# Reading a nanobody interface on a bacterial DUF4258 protein

A tyrosine on a β-strand was the most distinctive residue of this site, offering both an aromatic ring and a hydroxyl group. Around it, the target, a bacterial DUF4258 domain-containing protein, presented hydrophobic strand residues, the end of a helix and a serine-rich loop. All structures and binding effects described here were computed, and none was measured.

Target sequence: MPLEIEFSKHSLLKIDILKSHGIEITKEKIEEIIKTPDKIELGYKERLIAQKVIDEIHVLRVVYESSSEKIYVVTVYPGRRLRYEKD

Starting nanobody (VHH): EVQLVESGGGLVQPGGSLRLSCAASGFTFKLDDFIGWVRRAPGKGEELVARIRLLNGGTSYADSVKGRFTISADISKNTAYLQMNSLRVEDTAVYYCAKYRVVRRSGDLTIAYWGQGTLVTVSS

Folding the sequences together gives this model.
């Protein structure tokens, strides 16, 4: 059953910026990260952050909100694995 | 007011079955909620029995109940369930429904809300 995901204008801009810097992330990849993250953290304003490794040195962090019906992606950004993989 | 209300407990013989329900009121389950069942036997601490992530249906169970208990949820009914089969005397406990939240610093799950519990007694 497909997950209903809505993307903010800011997150769509961030996807385009990442592409221009050589990090190509599709909406489908973002959905995969939300569904099967390596970890979930609590972020600012009670938003959630799904994180997953995307290559040898990077993770992608997806900031989102949820309701009973949909997921709203607030922003996305990459990070270095060494910074974000410690427990 | 925010509540989780458990029902379905009772007295049952060993080998029997019960189905517990947990109805939420004052809030609506969200896709990324974690809902679970925790039990407390007399004189013992709390044991996580089962937990489900509503978004993908992913479940986890205590080893002591694997293969006998099944957690499920219906977001449209704002209700979670615990099907308990092949009950044993050691399953006797008060069963609590719990909604979890992510701990800010560690990312671990902790209980945000508890119900008042429903008593399950397994006895011949």
């Amino acid at each position: 059953m497909p997950l209903e995901i809505e993307f903010s204008k800011h997150s769509l801009l961030k996807i385009d910026i990442l592409k221009s810097h050589g990090i190509e992330i599709t909406k489908e990849k973002i959905e995969e990260i939300i569904k099967t993250p390596d970890k979930i953290e609590l972020g600012y304003k009670e938003r959630l952050i799904a994180q997953k490794v995307i290559d040898e040195i990077h993770v992608l962090r997806v900031v989102y909100e949820s309701s009973s019906e949909k997921i709203y992606v607030v922003t996305v950004y990459p990070g270095r694995r060494l910074r974000y993989e410690k427990d | 007011e925010v509540q989780l209300v458990e029902s379905g407990g009772g007295l049952v013989q060993p080998g029997g079955s019960l189905r517990l329900s947990c109805a939420a009121s004052g809030f609506t389950f969200k896709l990324d909620d974690f809902i679970g069942w925790v039990r407390r036997a007399p004189g013992k601490g709390e044991e996580l029995v089962a937990r489900i992530r509503l978004l993908n249906g992913g479940t986890s169970y205590a080893d002591s109940v694997k293969g006998r208990f099944t957690i499920s949820a219906d977001i449209s009914k704002n209700t979670a369930y615990l099907q308990m089969n092949s009950l044993r005397v050691e399953d006797t406990a008060v069963y609590y429904c719990a909604k979890y939240r992510v701990v800010r610093r560690s990312g671990d799950l902790t209980i945000a809300y508890w119900g008042q519990g429903t008593l399950v007694t397994v006895s011949s």

Numbering runs sequentially along each chain, without an antibody scheme. Each mutant was made from the best design so far, called the reference, and compared with it.

## CDR2 at the helix, CDR1 at the sheet and loop

R53K gave a large predicted loss. Binder Arg53 had hydrogen-bonded to the backbone of target Ile34 and Lys35, at the end of the helix, whereas the lysine mutant could not be placed reliably. Both residues are positive, so the difference probably lay in arginine's longer reach and its flat guanidinium group, which can span neighbouring carbonyls.

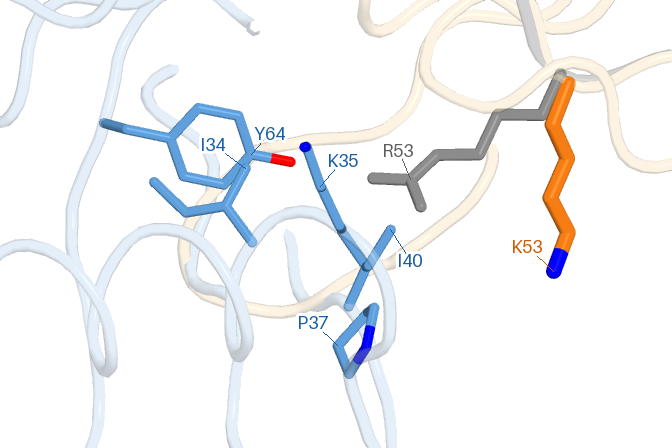
R53K overlaid on the reference pose, with the old side chain gray, the new one orange and target residues, including Ile34 and Lys35, blue. Only one of the repeated predictions is pictured each time, with dashes for its possible hydrogen bonds; some don't hold up in repeat predictions, and the text doesn't count them.

D32R was strongly disfavored by the calculation. Binder Asp32 had rested against target Leu48 and Tyr64 and hydrogen-bonded to the tyrosine. With arginine, no dependable complex emerged, perhaps because a long, positive side chain suited neither the space nor the hydrogen bonding there.

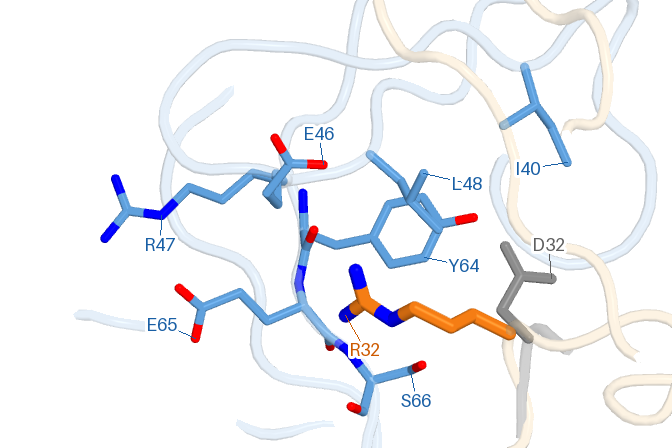
D32R overlaid on the reference pose, near target Arg47, Leu48 and Tyr64.

With L31Q, the modelled interface deteriorated sharply. Binder Leu31 had made a main-chain hydrogen bond with target Ser67 and lain along Ser68, Glu69, Lys70 and Ile71. The mutant's position was uncertain. Glutamine could offer the same backbone bond, which suggests that the trouble was a polar amide replacing a hydrophobic tip.

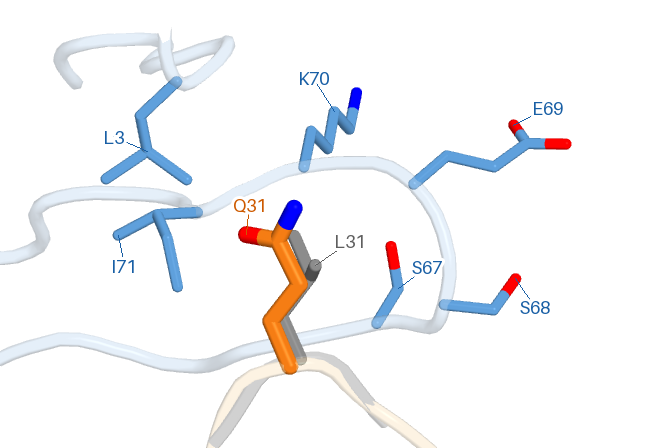
L31Q overlaid on the reference pose, with target Leu3 and Ser67 through Ile71.

R53L was expected to hurt badly. The arginine's bonds to the target helix gave way to a complex with no well-defined arrangement. Leucine's side chain cannot donate hydrogen bonds, and hydrophobic bulk was apparently no substitute.

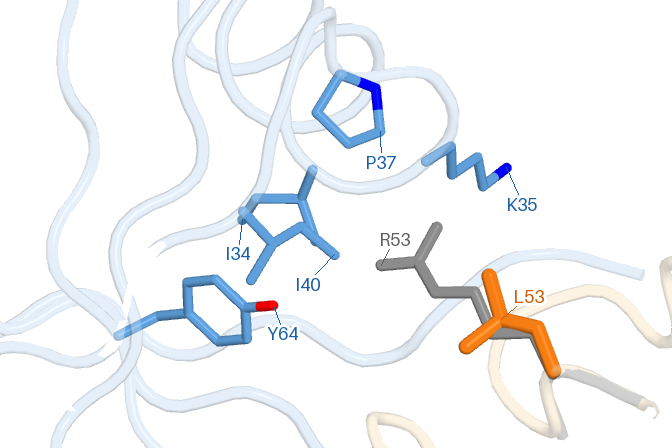
R53L overlaid on the reference pose, beside target Ile34, Lys35 and Pro37.

D32E left the prediction essentially unchanged and was not kept. Binder Glu32 still touched target Leu48, but exchanged the Tyr64 interactions for contact with Ser66, including a hydrogen bond from its own backbone. Aspartate's bond to the tyrosine therefore looked replaceable.

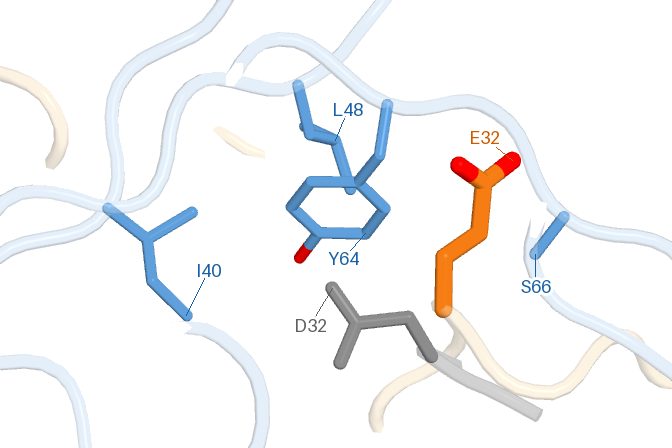
D32E with target Leu48, Tyr64 and Ser66.

## The edge and face of the sheet

R104K, in CDR3, was neutral in the calculation, so arginine stayed. Lysine preserved the contact with target Leu42 but dropped the hydrogen bond to the backbone of Gly43. That bond seemed to contribute little, in contrast to position 53, where the same substitution had been so costly.

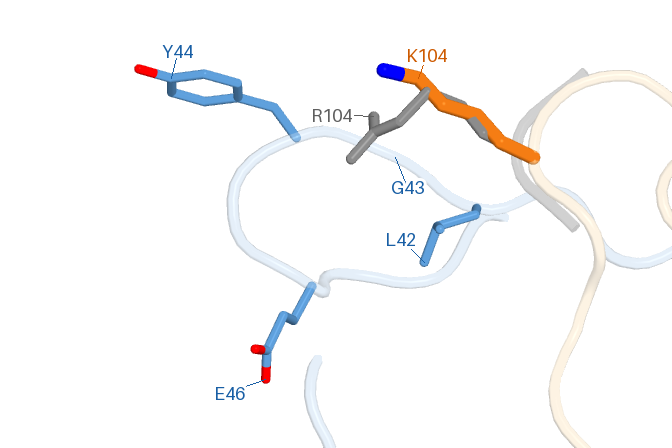
R104K beside target Leu42, Gly43 and Tyr44.

D32G produced a predicted gain and became the reference. Glycine gave up the contacts with target Leu48 and Tyr64 and made a backbone hydrogen bond to Ser66, while binder Leu55 gained contact with target Ile34. Glu32 had bonded to Ser66 without a net benefit, so glycine's small size or backbone freedom may have helped the loops settle.

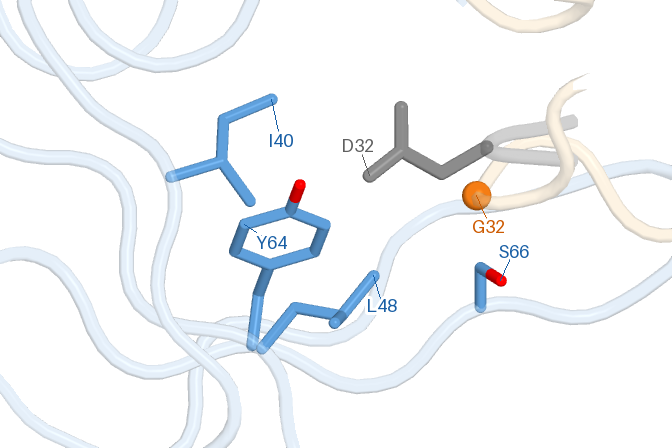
D32G with target Ile40, Leu48, Tyr64 and Ser66.

## CDR1 and CDR2 across the site

The calculation heavily disfavored R53I. In the Gly32 reference, binder Arg53 held the backbone of target Ile34 and Lys35, and also touched Pro37 and hydrogen-bonded to Tyr64. The isoleucine mutant had no trustworthy placement, consistent with a short, nonpolar side chain being unable to serve those polar partners.

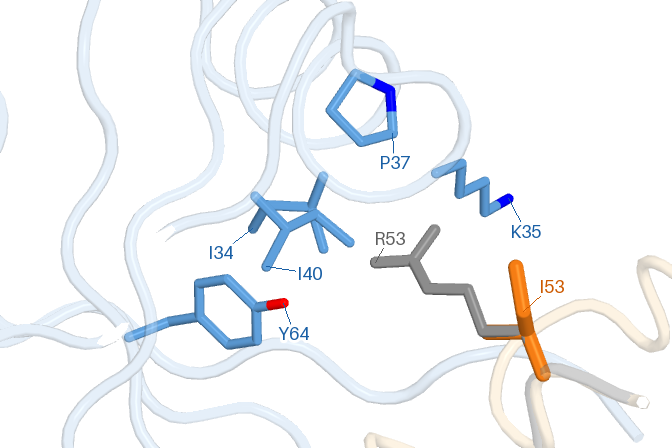
R53I overlaid on the reference pose, among target Ile34, Lys35, Pro37 and Tyr64.

K30H brought a predicted loss. Binder Lys30 had lain against target Ser66 and Ser67; histidine kept the Ser67 contact and hydrogen-bonded to the Ser66 backbone. Even with that new bond, a rigid ring may have followed this surface less well than flexible, charged lysine.

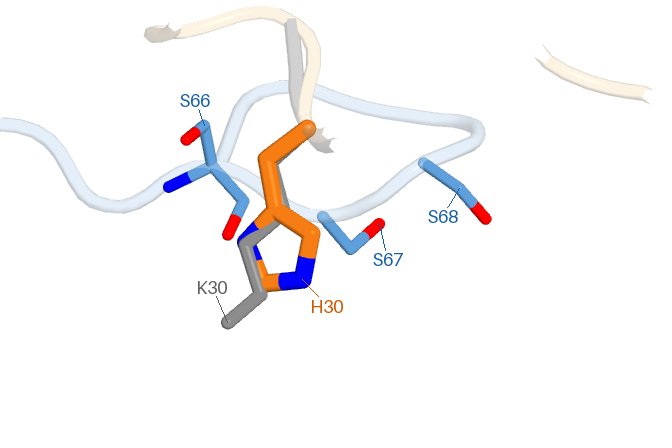
K30H next to target Ser66, Ser67 and Ser68.

For F34S, the predicted loss was large. Binder Phe34 had leaned on target Ile40, and with serine the calculation could not settle on a complex. The ring probably supplied hydrophobic cover that a small hydroxyl side chain could not, even though it had only that one partner.

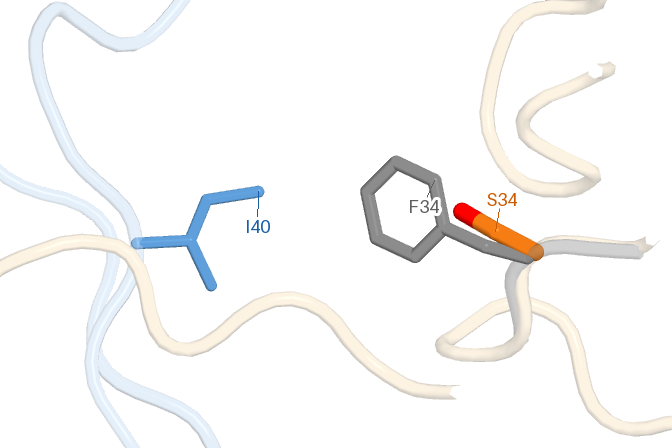
F34S overlaid on the reference pose, opposite target Ile40.

N56H was expected to hurt. Binder Asn56 had hydrogen-bonded to the backbone of target Lys35, whereas histidine made no lasting contact. Histidine can donate a hydrogen bond too, but its ring presumably put the donor at an unsuitable distance or angle.

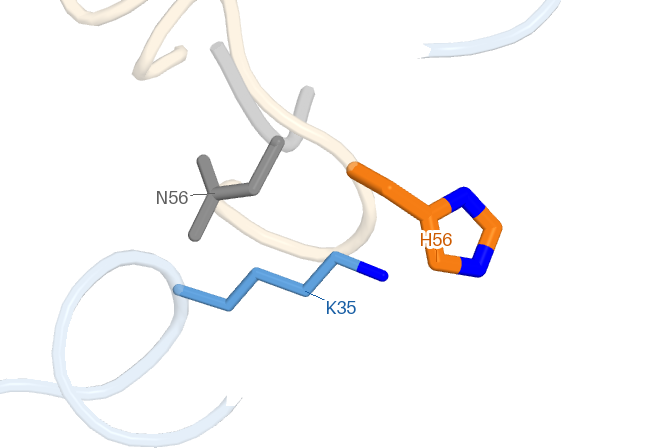
N56H beside target Lys35.

## CDR3 along the strand

R105G was favored by the calculation and joined Gly32 in the reference. Neither arginine nor glycine at this binder position touched the target consistently, so the contacts did not explain the gain. An effect on loop shape or charge was possible.

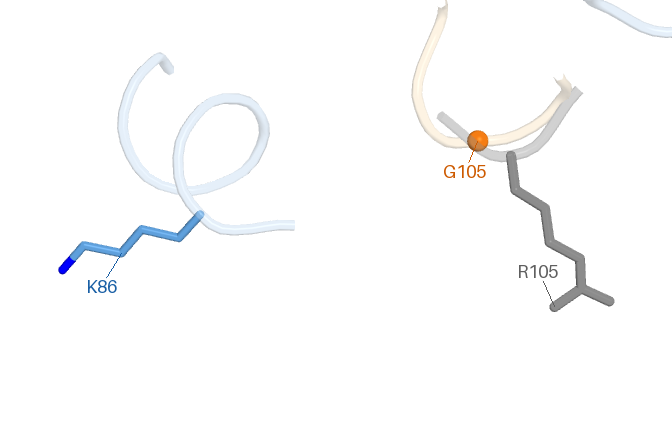
R105G with target Lys86.

The modelled interface improved with V102P, which was also carried forward. Proline retained valine's contacts with target Ile40, Glu41, Leu42 and Leu48. In addition, binder Val103 formed a main-chain hydrogen bond with target Leu42, and binder Leu31 reached target Leu3. Proline restricts backbone rotation and may have held CDR3 in a shape suited to pairing with the strand.

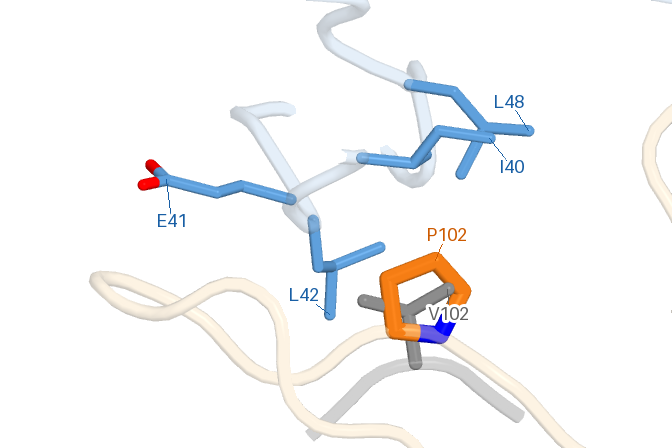
V102P against target Ile40, Glu41, Leu42 and Leu48.

## The serine loop, the sheet and the helix end

L31K led to a large predicted loss. Binder Leu31 had been nestled among target Leu3, Ile71 and the Ser67 to Lys70 loop, but the lysine mutant found no convincing fit. As with glutamine, the likely cost was bringing a polar group, here a charged one, to a hydrophobic patch.

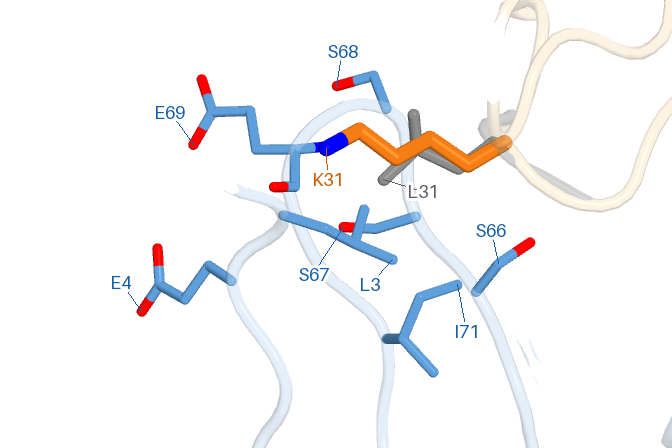
L31K overlaid on the reference pose, near target Leu3, Ser67, Glu69 and Ile71.

R101K made no appreciable difference to the prediction and was not adopted. Binder Arg101 had only grazed target Leu42, and lysine had no persistent partner. Binder Leu55 also lost its contact with target Ile34, suggesting that this contact alone was not decisive.

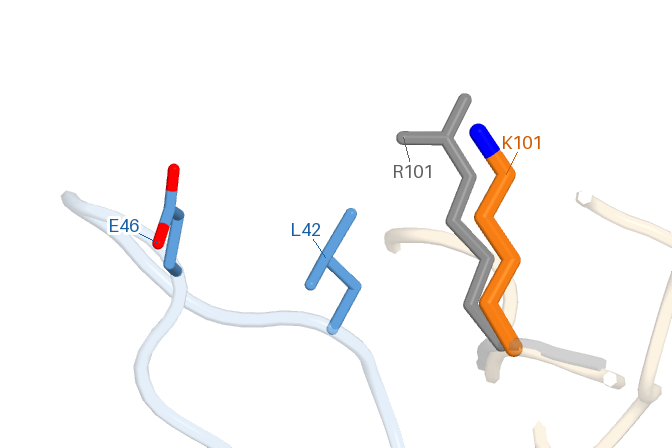
R101K near target Leu42 and Glu46.

G32N was disfavored by the calculation. Asparagine kept the backbone bond to target Ser66, touched Leu48 and Tyr64, and hydrogen-bonded to the tyrosine. Binder Leu31 added a backbone bond to target Ser66, while binder Leu55 lost target Ile34. The added contacts did not pay off, possibly because they cost the room or flexibility that glycine allowed.

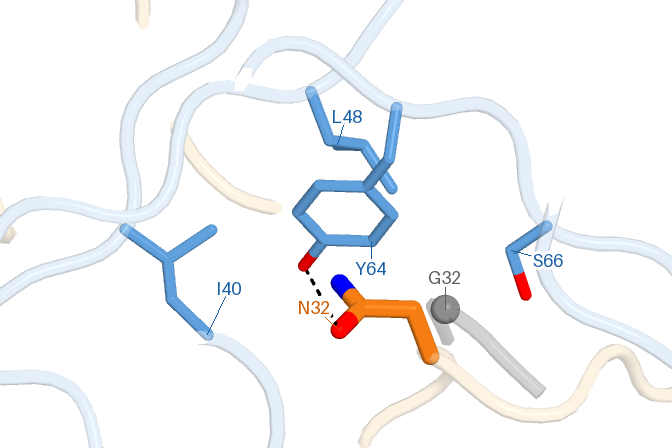
G32N with target Leu48, Tyr64 and Ser66.

With R101F, the modelled interface deteriorated. Phenylalanine sat against target Leu42, which arginine had merely brushed, but the main-chain bond between binder Val103 and that leucine disappeared. The ring may have made its contact at the expense of strand pairing, which the neutral lysine mutation had preserved.

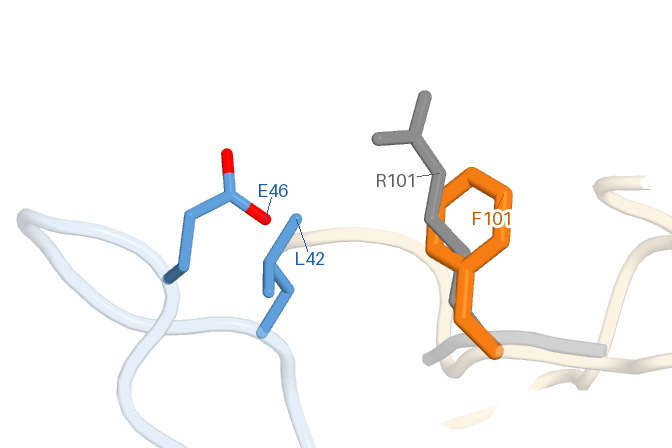
R101F near target Leu42 and Glu46.

N56D came out as a predicted loss. The hydrogen bond to the backbone of target Lys35 dwindled to a glancing contact, and binder Leu31 and Leu55 lost target Leu3 and Ile34, respectively. Aspartate resembles asparagine in shape but lacks its amide donor, so it probably had nothing to offer a backbone carbonyl.

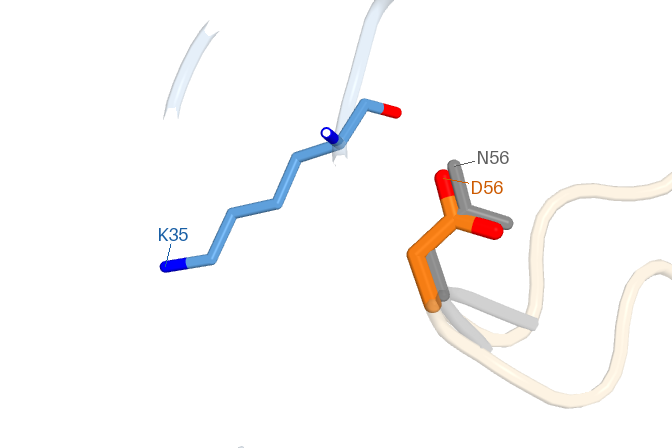
N56D beside target Lys35.

K30N was expected to hurt binding. Asparagine kept lysine's contacts with target Ser66 and Ser67 and added a hydrogen bond to Ser66, while binder Leu55 lost target Ile34. As with histidine, a new bond apparently did not compensate for lysine's length or charge.

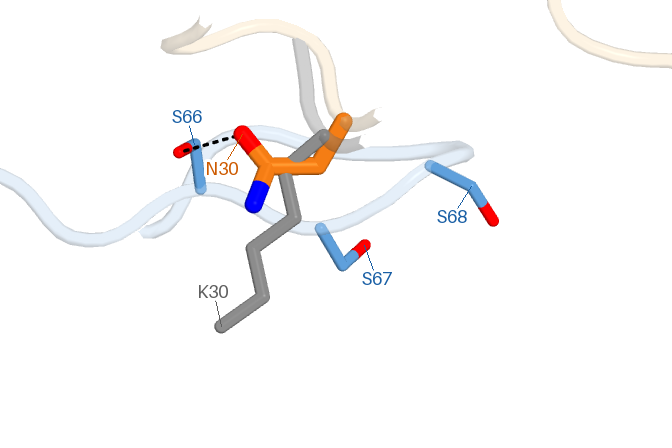
K30N next to target Ser66, Ser67 and Ser68.

## The whole interface

The best design overall carried D32G, V102P and R105G. It showed a large predicted gain over the start, with a confidently modelled interface.

Final sequence: EVQLVESGGGLVQPGGSLRLSCAASGFTFKLGDFIGWVRRAPGKGEELVARIRLLNGGTSYADSVKGRFTISADISKNTAYLQMNSLRVEDTAVYYCAKYRPVRGSGDLTIAYWGQGTLVTVSS

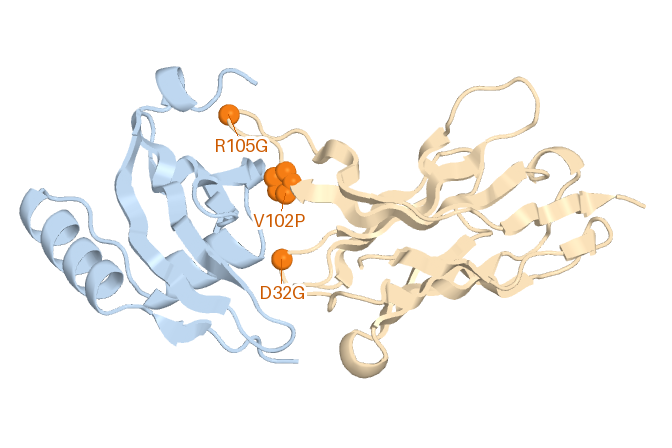
The final complex, with the target pale blue, the binder pale orange and the side chains that differ from the start as orange spheres.

At the target's helix end, the predictions favored well-placed hydrogen-bond donors: binder Arg53, which also reached target Tyr64, and binder Asn56. Matching their charge or shape alone was not enough. They also favored hydrophobic side chains at binder Leu31, facing target Leu3 and Ile71, and binder Phe34, facing target Ile40. Binder Leu55 and Ile75 made contacts too, but were never varied.

Elsewhere on the binder, the calculation preferred glycine at 32 and 105, proline at 102 beside the strand-pairing Val103, and lysine at 30. Either arginine or lysine served at 101 and 104. The predictions argued against replacing Arg53, putting polar residues at 31 or serine at 34, and introducing arginine at 32 or phenylalanine at 101. They also gave no reward for extra side-chain hydrogen bonds at 30 or 32.